Engineer: How does a binder cover exposed hydrophobic side chains while satisfying the arginines and loop backbone around them? That is the problem at this site on a cytoplasmic protein from Brucellaceae.

The target is MSSIALNSRNITMISRLLREARKPGDTQDLRTDAARYLTRRFQEGTRDEGRLQIALTQFIKKHRRMAKAADRRDDEGGAVKSEK

The starting minibinder, of 93 residues, is NKIKKYEKEYIKIYDKAMSYAISEEIQQRLIYDLLDFLMYIDDYEAALEENGEVSEEYKEKFLKVLKKRVKKLKKLAPKVIKLAKKLKKLNNN

This is the structural model for those sequences.
């Protein structure tokens, strides 16, 4: 386990990537999940900032797509309130 | 300013404590506490950007939380260091 690689410099870089990927409307659950995901990728050996950025972007796109699909199912089930 | 002062102090103590962290559990706690700290600052700065300003009450509460988190780490870090030194001593004996 490579705790040495997770000094404050690396955590600050992770935090910066998370900040740059943030969009209005992102839930706290998404931000927490993205933070944990990116940290695990780093601990597993992905140390390059560019590769971490790509991984984070793909994770967030998938998570947003899944949240949007859930909202659409709820709308189909009973209420047409959300598309605006 | 006070936000950068608290951040600098937190990071200094974090780096020392992490260099002594002997277990994944301790490491993960330190990591996620630092991430939480930094993300909390990011949330404050985003609110300031979106609204142009924040109330004095909101700012005061925000700074109190940062100070409290620095204090929490100041209590935790010596325990992490002491445990590592104790374990090293036991392994040598």
């Amino acid at each position: 386990m490579s705790s040495i690689a997770l000094n404050s410099r690396n955590i600050t870089m992770i935090s910066r990537l998370l900040r740059e990927a943030r969009k209005p409307g992102d839930t706290q659950d998404l931000r927490t999940d993205a933070a944990r995901y990116l940290t695990r990728r780093f601990q597993e050996g992905t140390r390059d900032e560019g590769r971490l950025q790509i991984a984070l972007t793909q994770f967030i796109k998938k998570h947003r797509r899944m949240a949007k699909a859930a909202d659409r199912r709820d709308d189909e089930g009973g209420a047409v309130k959300s598309e605006k | 300013n006070k936000i950068k002062k608290y951040e600098k102090e937190y990071i200094k103590i974090y780096d020392k404590a992490m260099s002594y962290a002997i277990s994944e559990e301790i490491q993960q706690r330190l990591i996620y506490d630092l991430l939480d700290f930094l993300m909390y600052i990011d949330d404050y700065e985003a609110a300031l950007e979106e609204n142009g300003e924040v109330s004095e009450e909101y700012k005061e509460k925000f700074l109190k939380v940062l100070k409290k988190r620095v204090k929490k780490l100041k209590k935790l870090a010596p325990k992490v260091i002491k445990l590592a030194k104790k374990l090293k001593k036991l392994n040598n004996n």

Analyst: Every structure and binding outcome here is computed, and none is measured. Each candidate is compared with the reference, the best design so far.

Engineer: Is the binder mutation Ile31→Asn, in helix 2, an improvement or a regression?

Analyst: A large predicted improvement, so it becomes the reference. Both side chains lie against target Leu6 and Ile11. Binder Tyr14 and Asp15 lose hydrogen bonds to the target backbone, but Tyr14 reaches target Ile11, Gln28 hydrogen-bonds to target Gln43, and Asp36 pairs with target Arg36. A polar amide may suit the loop's edge better.

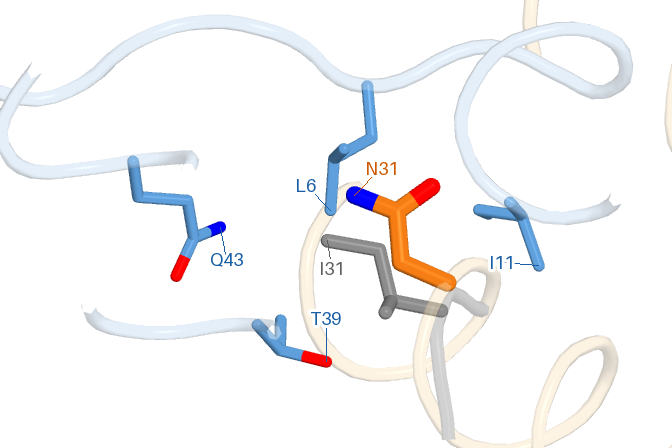
Ile31→Asn, with the old side chain gray, the new one orange, and target Leu6, Ile11, Thr39 and Gln43 blue. Each close-up shows one of several predicted models, with close polar atoms joined by dashes; the text counts only contacts that most of the models share.

Engineer: Is it true that Ile11→Ala, in the binder's helix 1, leaves binding unaffected?

Analyst: No, predicted binding drops sharply. Either residue only grazes target Ser8, and binder Glu24 gains contact with target Ser2, so the contacts don't explain it.

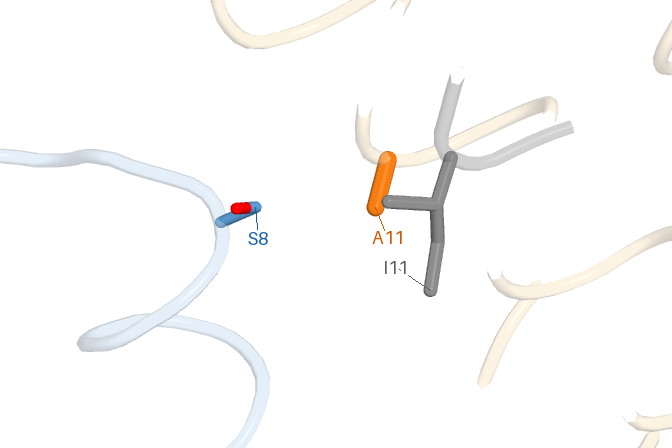
Binder Ile11→Ala beside target Ser8.

Engineer: Does Leu34→Tyr, in helix 2, make the candidate bind any differently?

Analyst: Yes, far more weakly in the prediction. Leucine rests against target Ser8 and Ile11, while the tyrosine candidate cannot be placed reliably. The ring may not fit there.

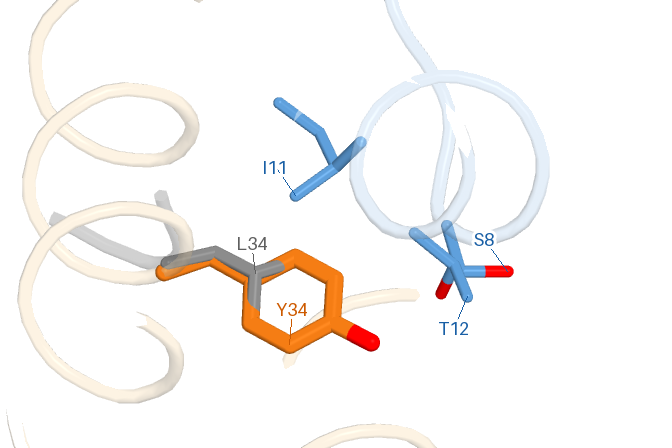
Leu34→Tyr with target Ser8, Ile11 and Thr12.

Engineer: Is the binder improved by Leu34→His?

Analyst: It appears not; predicted binding worsens greatly, and the bound arrangement is uncertain. A polar ring is probably a poor substitute for leucine against target Ile11.

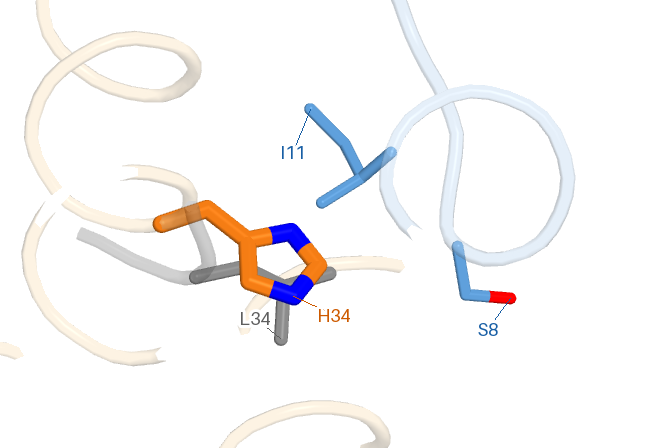
Leu34→His with target Ser8 and Ile11.

Engineer: Is Leu34→Phe an upgrade?

Analyst: No, it's a large predicted downgrade. Phenylalanine still meets target Ser8 and Ile11, and binder Tyr14 and Asp15 regain their backbone bonds. But the salt bridge to target Arg36 goes, and binder Met39 leaves target Leu18. Even a nonpolar ring seems to shift the helix.

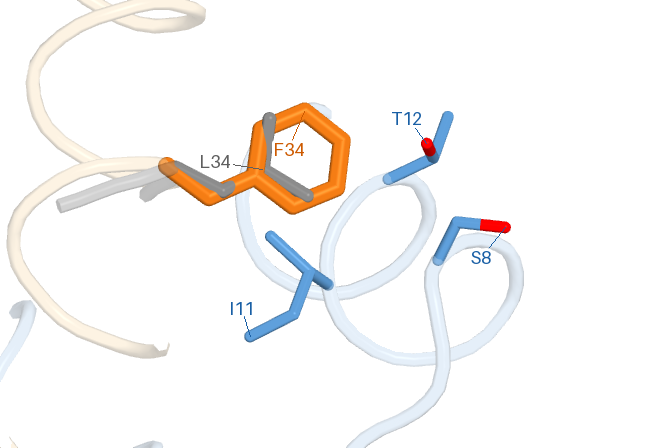
Leu34→Phe with target Ser8, Ile11 and Thr12.

Engineer: Is Glu24→Leu, in helix 2, an improvement or a regression?

Analyst: A predicted regression. Both residues merely brush target Ser3. Binder Glu49 gains a salt bridge to target Arg19, while Asp36 loses its own to target Arg36. Removing negative charge may be costly against this arginine-rich site.

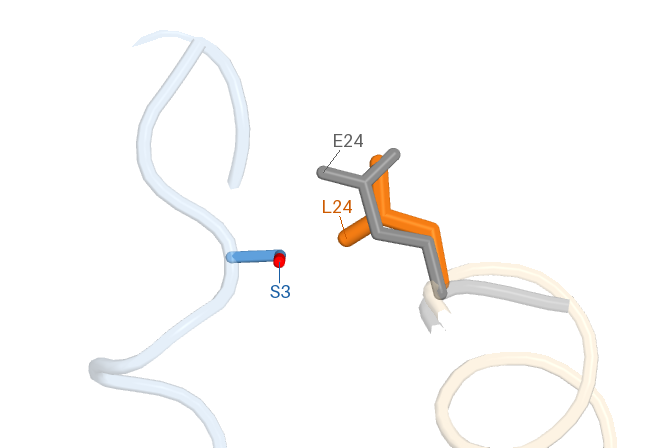
Glu24→Leu beside target Ser3.

Engineer: Does Glu24→Asp leave binding unaffected?

Analyst: Yes, essentially, as modelled. The faint contact with target Ser3 fades, and binder Glu49 again pairs with target Arg19. Charge may matter more than length here. The reference keeps Glu24.

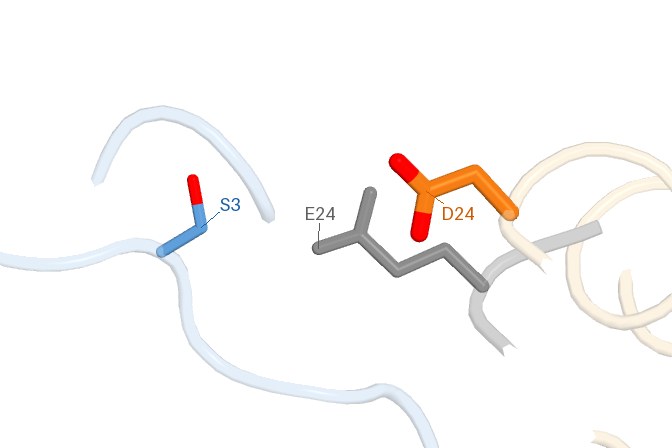
Glu24→Asp beside target Ser3.

Engineer: Does Met39→Trp, in helix 2, change binding?

Analyst: Yes, it is predicted to be much weaker. Methionine nestles among target Leu18, Arg31 and Ala35, whereas tryptophan yields no trustworthy complex. Its rigid double ring is probably too bulky.

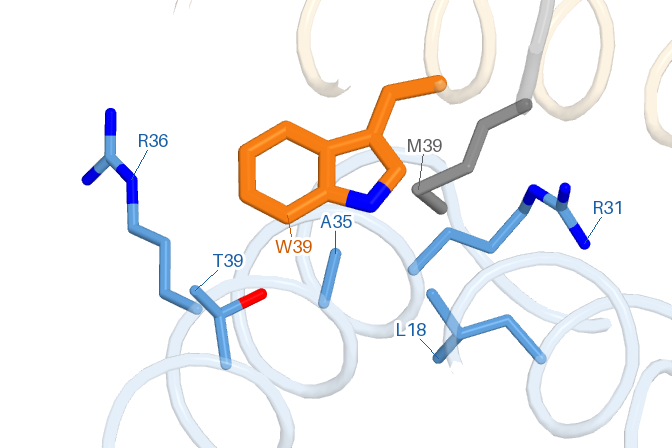
Met39→Trp with target Leu18, Arg31, Ala35, Arg36 and Thr39.

Engineer: Is the binder improved by Tyr14→Leu, in helix 1?

Analyst: It appears not; computed binding is far worse. Tyrosine covers target Asn7, Ser8 and Ile11, but leucine hardly reaches Ser8, and the bridge to target Arg36 disappears. Spanning this surface may take a ring.

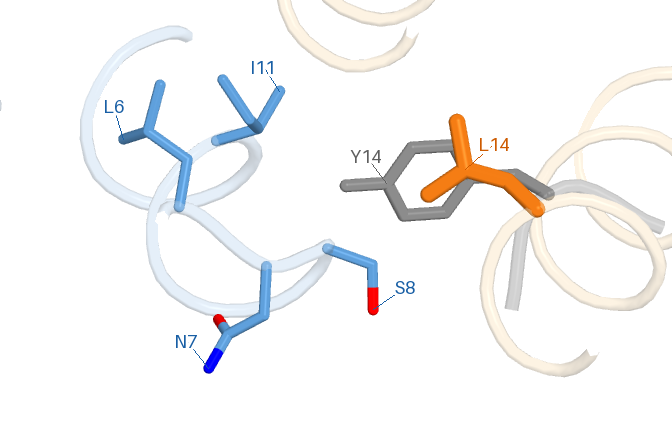
Tyr14→Leu with target Leu6, Asn7, Ser8 and Ile11.

Engineer: Is Tyr14→Phe an upgrade?

Analyst: Yes, a large predicted upgrade, and it joins Asn31 in the reference. The ring gives up target Asn7 but keeps Ser8 and Ile11. Binder Met18 and Gln27 now meet target Ala5, and Glu24 meets target Ile4. Dropping the hydroxyl may let the target's loop settle closer.

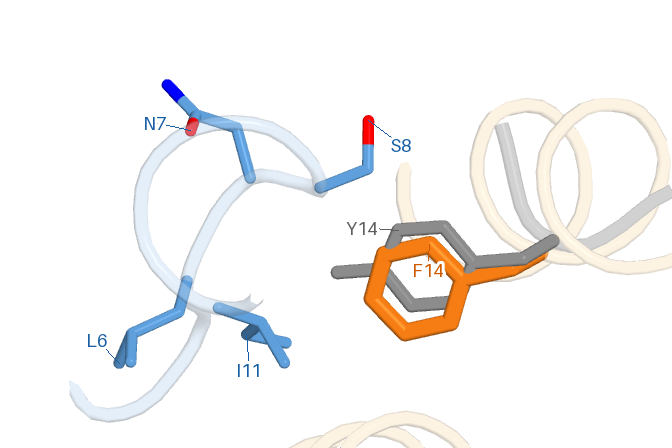
Tyr14→Phe with target Leu6, Asn7, Ser8 and Ile11.

Engineer: Against that reference, is Glu24→Lys an improvement or a regression?

Analyst: A large predicted regression. Lysine trades contact with target Ile4 for a hydrogen bond to Ser3, and binder Met18, Gln27 and Gln28 lose their hold on the loop. That again suggests a preference for negative charge here.

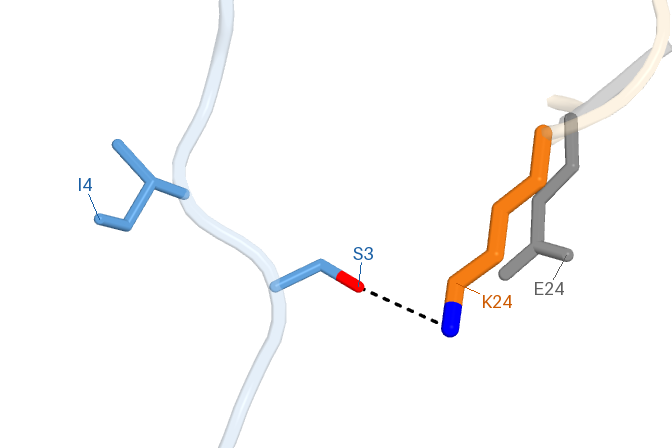
Glu24→Lys with target Ser3 and Ile4.

Engineer: Is it true that Met18→Gln, in helix 1, leaves binding unaffected?

Analyst: No, predicted binding drops. Glutamine hydrogen-bonds to the backbone of target Leu6 instead of resting on Ala5, and binder Glu24, Gln27 and Gln28 lose their loop contacts. The new bond apparently cannot repay the lost packing.

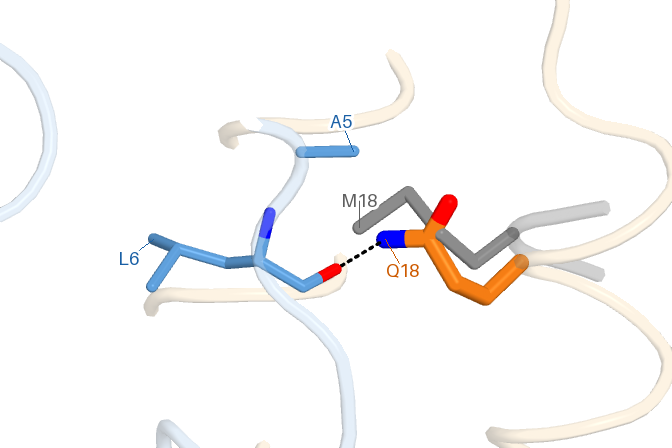
Met18→Gln with target Ala5 and Leu6.

Engineer: Does the Met39→Phe candidate bind any differently?

Analyst: Yes, it is expected to bind far more weakly. The ring keeps methionine's partners, target Leu18, Arg31 and Ala35, and binder Asp43 gains a hydrogen bond to target Gln28. Yet binder Met18, Glu24 and Gln27 part from the loop, so a rigid ring here may disturb the fit farther away.

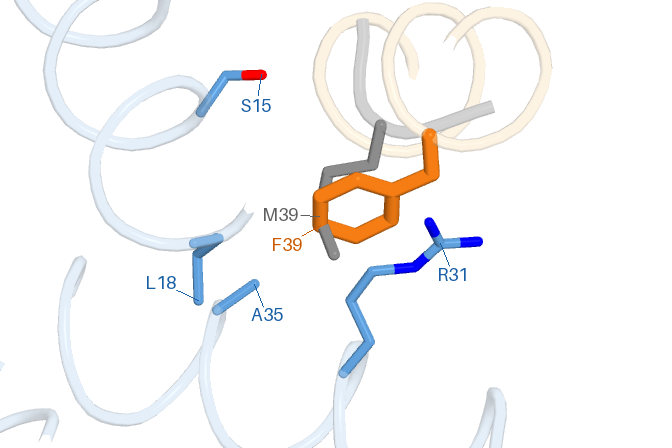
Met39→Phe with target Ser15, Leu18, Arg31 and Ala35.

Engineer: Is the binder improved by Asp43→Thr, in helix 2?

Analyst: It appears not; predicted binding falls steeply. Aspartate bridges target Arg22 and Arg31, while neutral threonine makes no lasting contact. Binder Asp42 picks up both arginines, but packing with target Ile4 and Ala5 diminishes. One carboxylate seemingly cannot do the work of both.

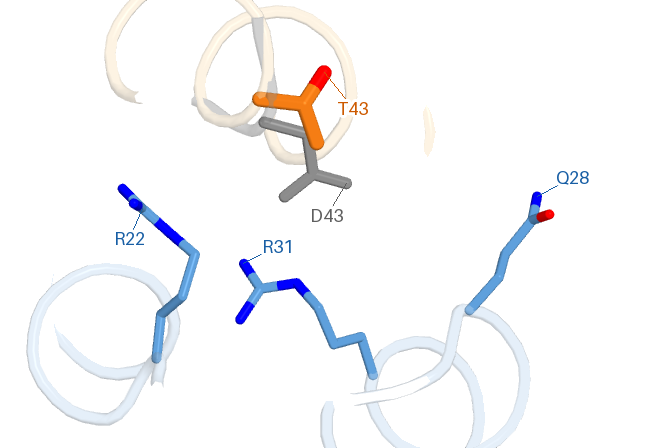
Asp43→Thr with target Arg22, Gln28 and Arg31.

Engineer: Is Tyr32→Asp, in helix 2, an upgrade?

Analyst: No, it's a large computed downgrade. Tyrosine lies across target Arg36 and Thr39, whereas aspartate touches only Arg36, without a salt bridge. Binder Met18, Glu24 and Gln28 also lose loop contacts. A broad surface seems to count for more than opposite charge here.

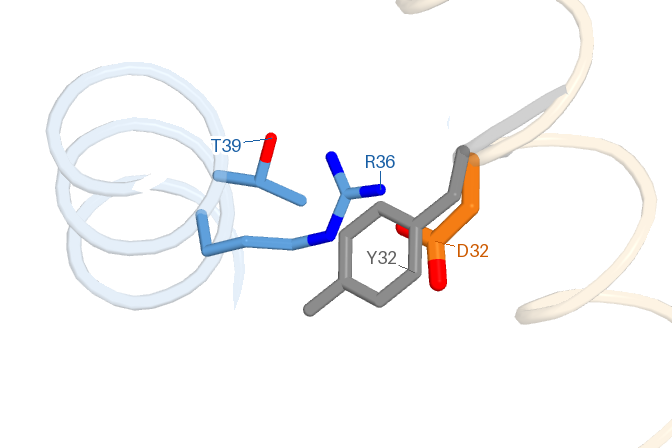
Tyr32→Asp with target Arg36 and Thr39.

Engineer: With Phe14 now present, is Leu34→His an improvement or a regression?

Analyst: Again a large predicted regression. Leucine's fit against target Ser8 and Ile11 gives way to an uncertain complex, so Phe14 does not rescue the polar ring.

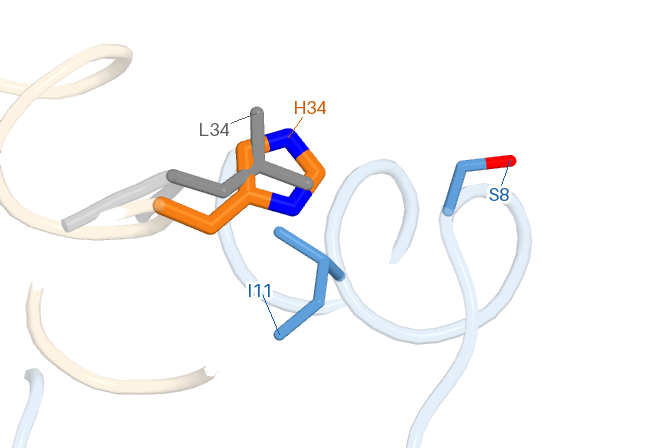
Leu34→His in the Phe14 binder, with target Ser8 and Ile11.

Engineer: Does Tyr32→Gly leave binding unaffected?

Analyst: No, modelled binding drops sharply. Glycine has no side chain to reach target Arg36 or Thr39, and the same loop contacts vanish as with aspartate. The missing ring is the likely cause, though glycine may also loosen the helix.

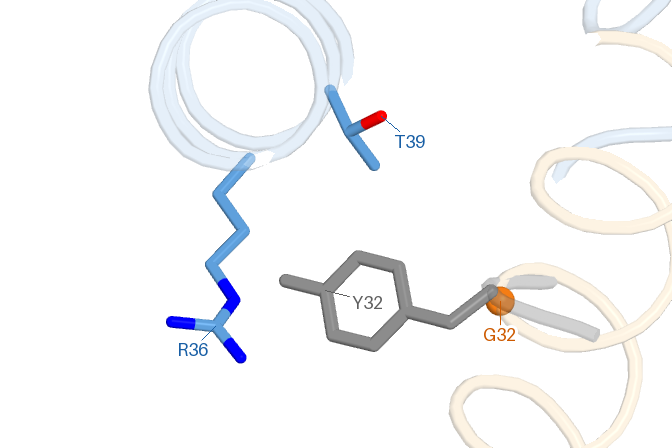
Tyr32→Gly with target Arg36 and Thr39.

Engineer: Does Asp42→Leu, in helix 2, make any difference to binding?

Analyst: Yes, it is predicted to be far weaker. Aspartate hydrogen-bonds to target Ser15 and forms a salt bridge with Arg19. Leucine can do neither, which may be why no dependable bound structure emerges.

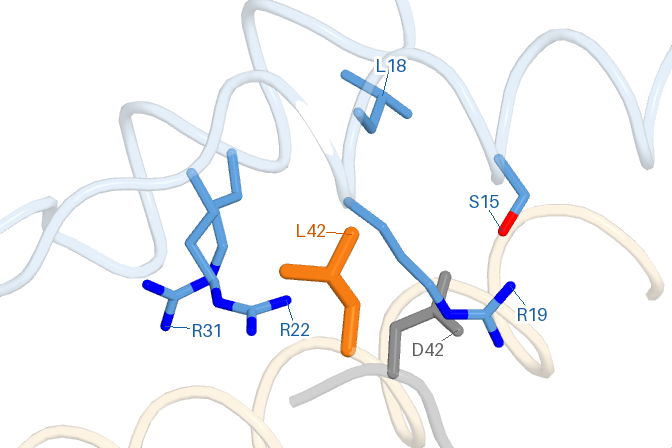
Asp42→Leu with target Ser15, Leu18, Arg19, Arg22 and Arg31.

Engineer: Which design is best overall?

Analyst: The one carrying Ile31→Asn and Tyr14→Phe. It is predicted to bind far better than the start, with a confidently modelled interface in which Asn31 hydrogen-bonds to the backbone of target Ile4 and Leu6.

Its sequence is NKIKKYEKEYIKIFDKAMSYAISEEIQQRLNYDLLDFLMYIDDYEAALEENGEVSEEYKEKFLKVLKKRVKKLKKLAPKVIKLAKKLKKLNNN

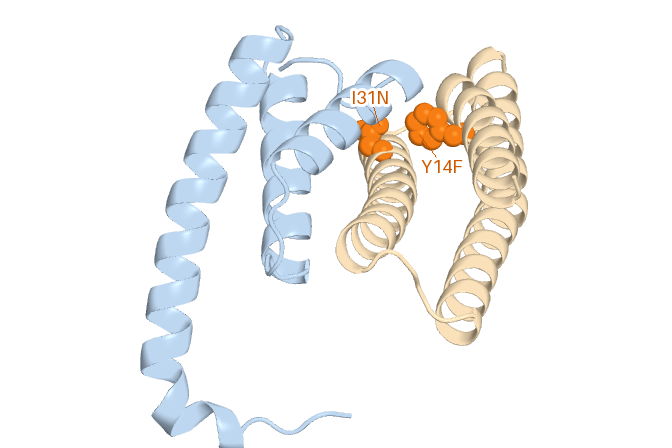
The whole final complex, target pale blue and binder pale orange, with Phe14 and Asn31 as orange spheres.

Engineer: What does this target want from a binder?

Analyst: Along the target's loop, the predictions favor an amide at binder position 31, a ring without a hydroxyl at 14, methionine at 18 and an acid at 24. In the center they favor aliphatic or flexible side chains, Leu34 against target Ile11 and Met39 against target Leu18 and Ala35, alongside the untested binder Leu35 and Leu38. Toward the arginines, they favor Tyr32 lying across target Arg36, and carboxylates at 42 and 43 facing target Arg19, Arg22 and Arg31.

On the binder, they argue against rings at 34 or 39, small residues at 11 or 32, leucine at 14, and removing the acids at 24, 42 or 43. They also caution against gaining a hydrogen bond at the expense of packing against target Ile4 and Ala5.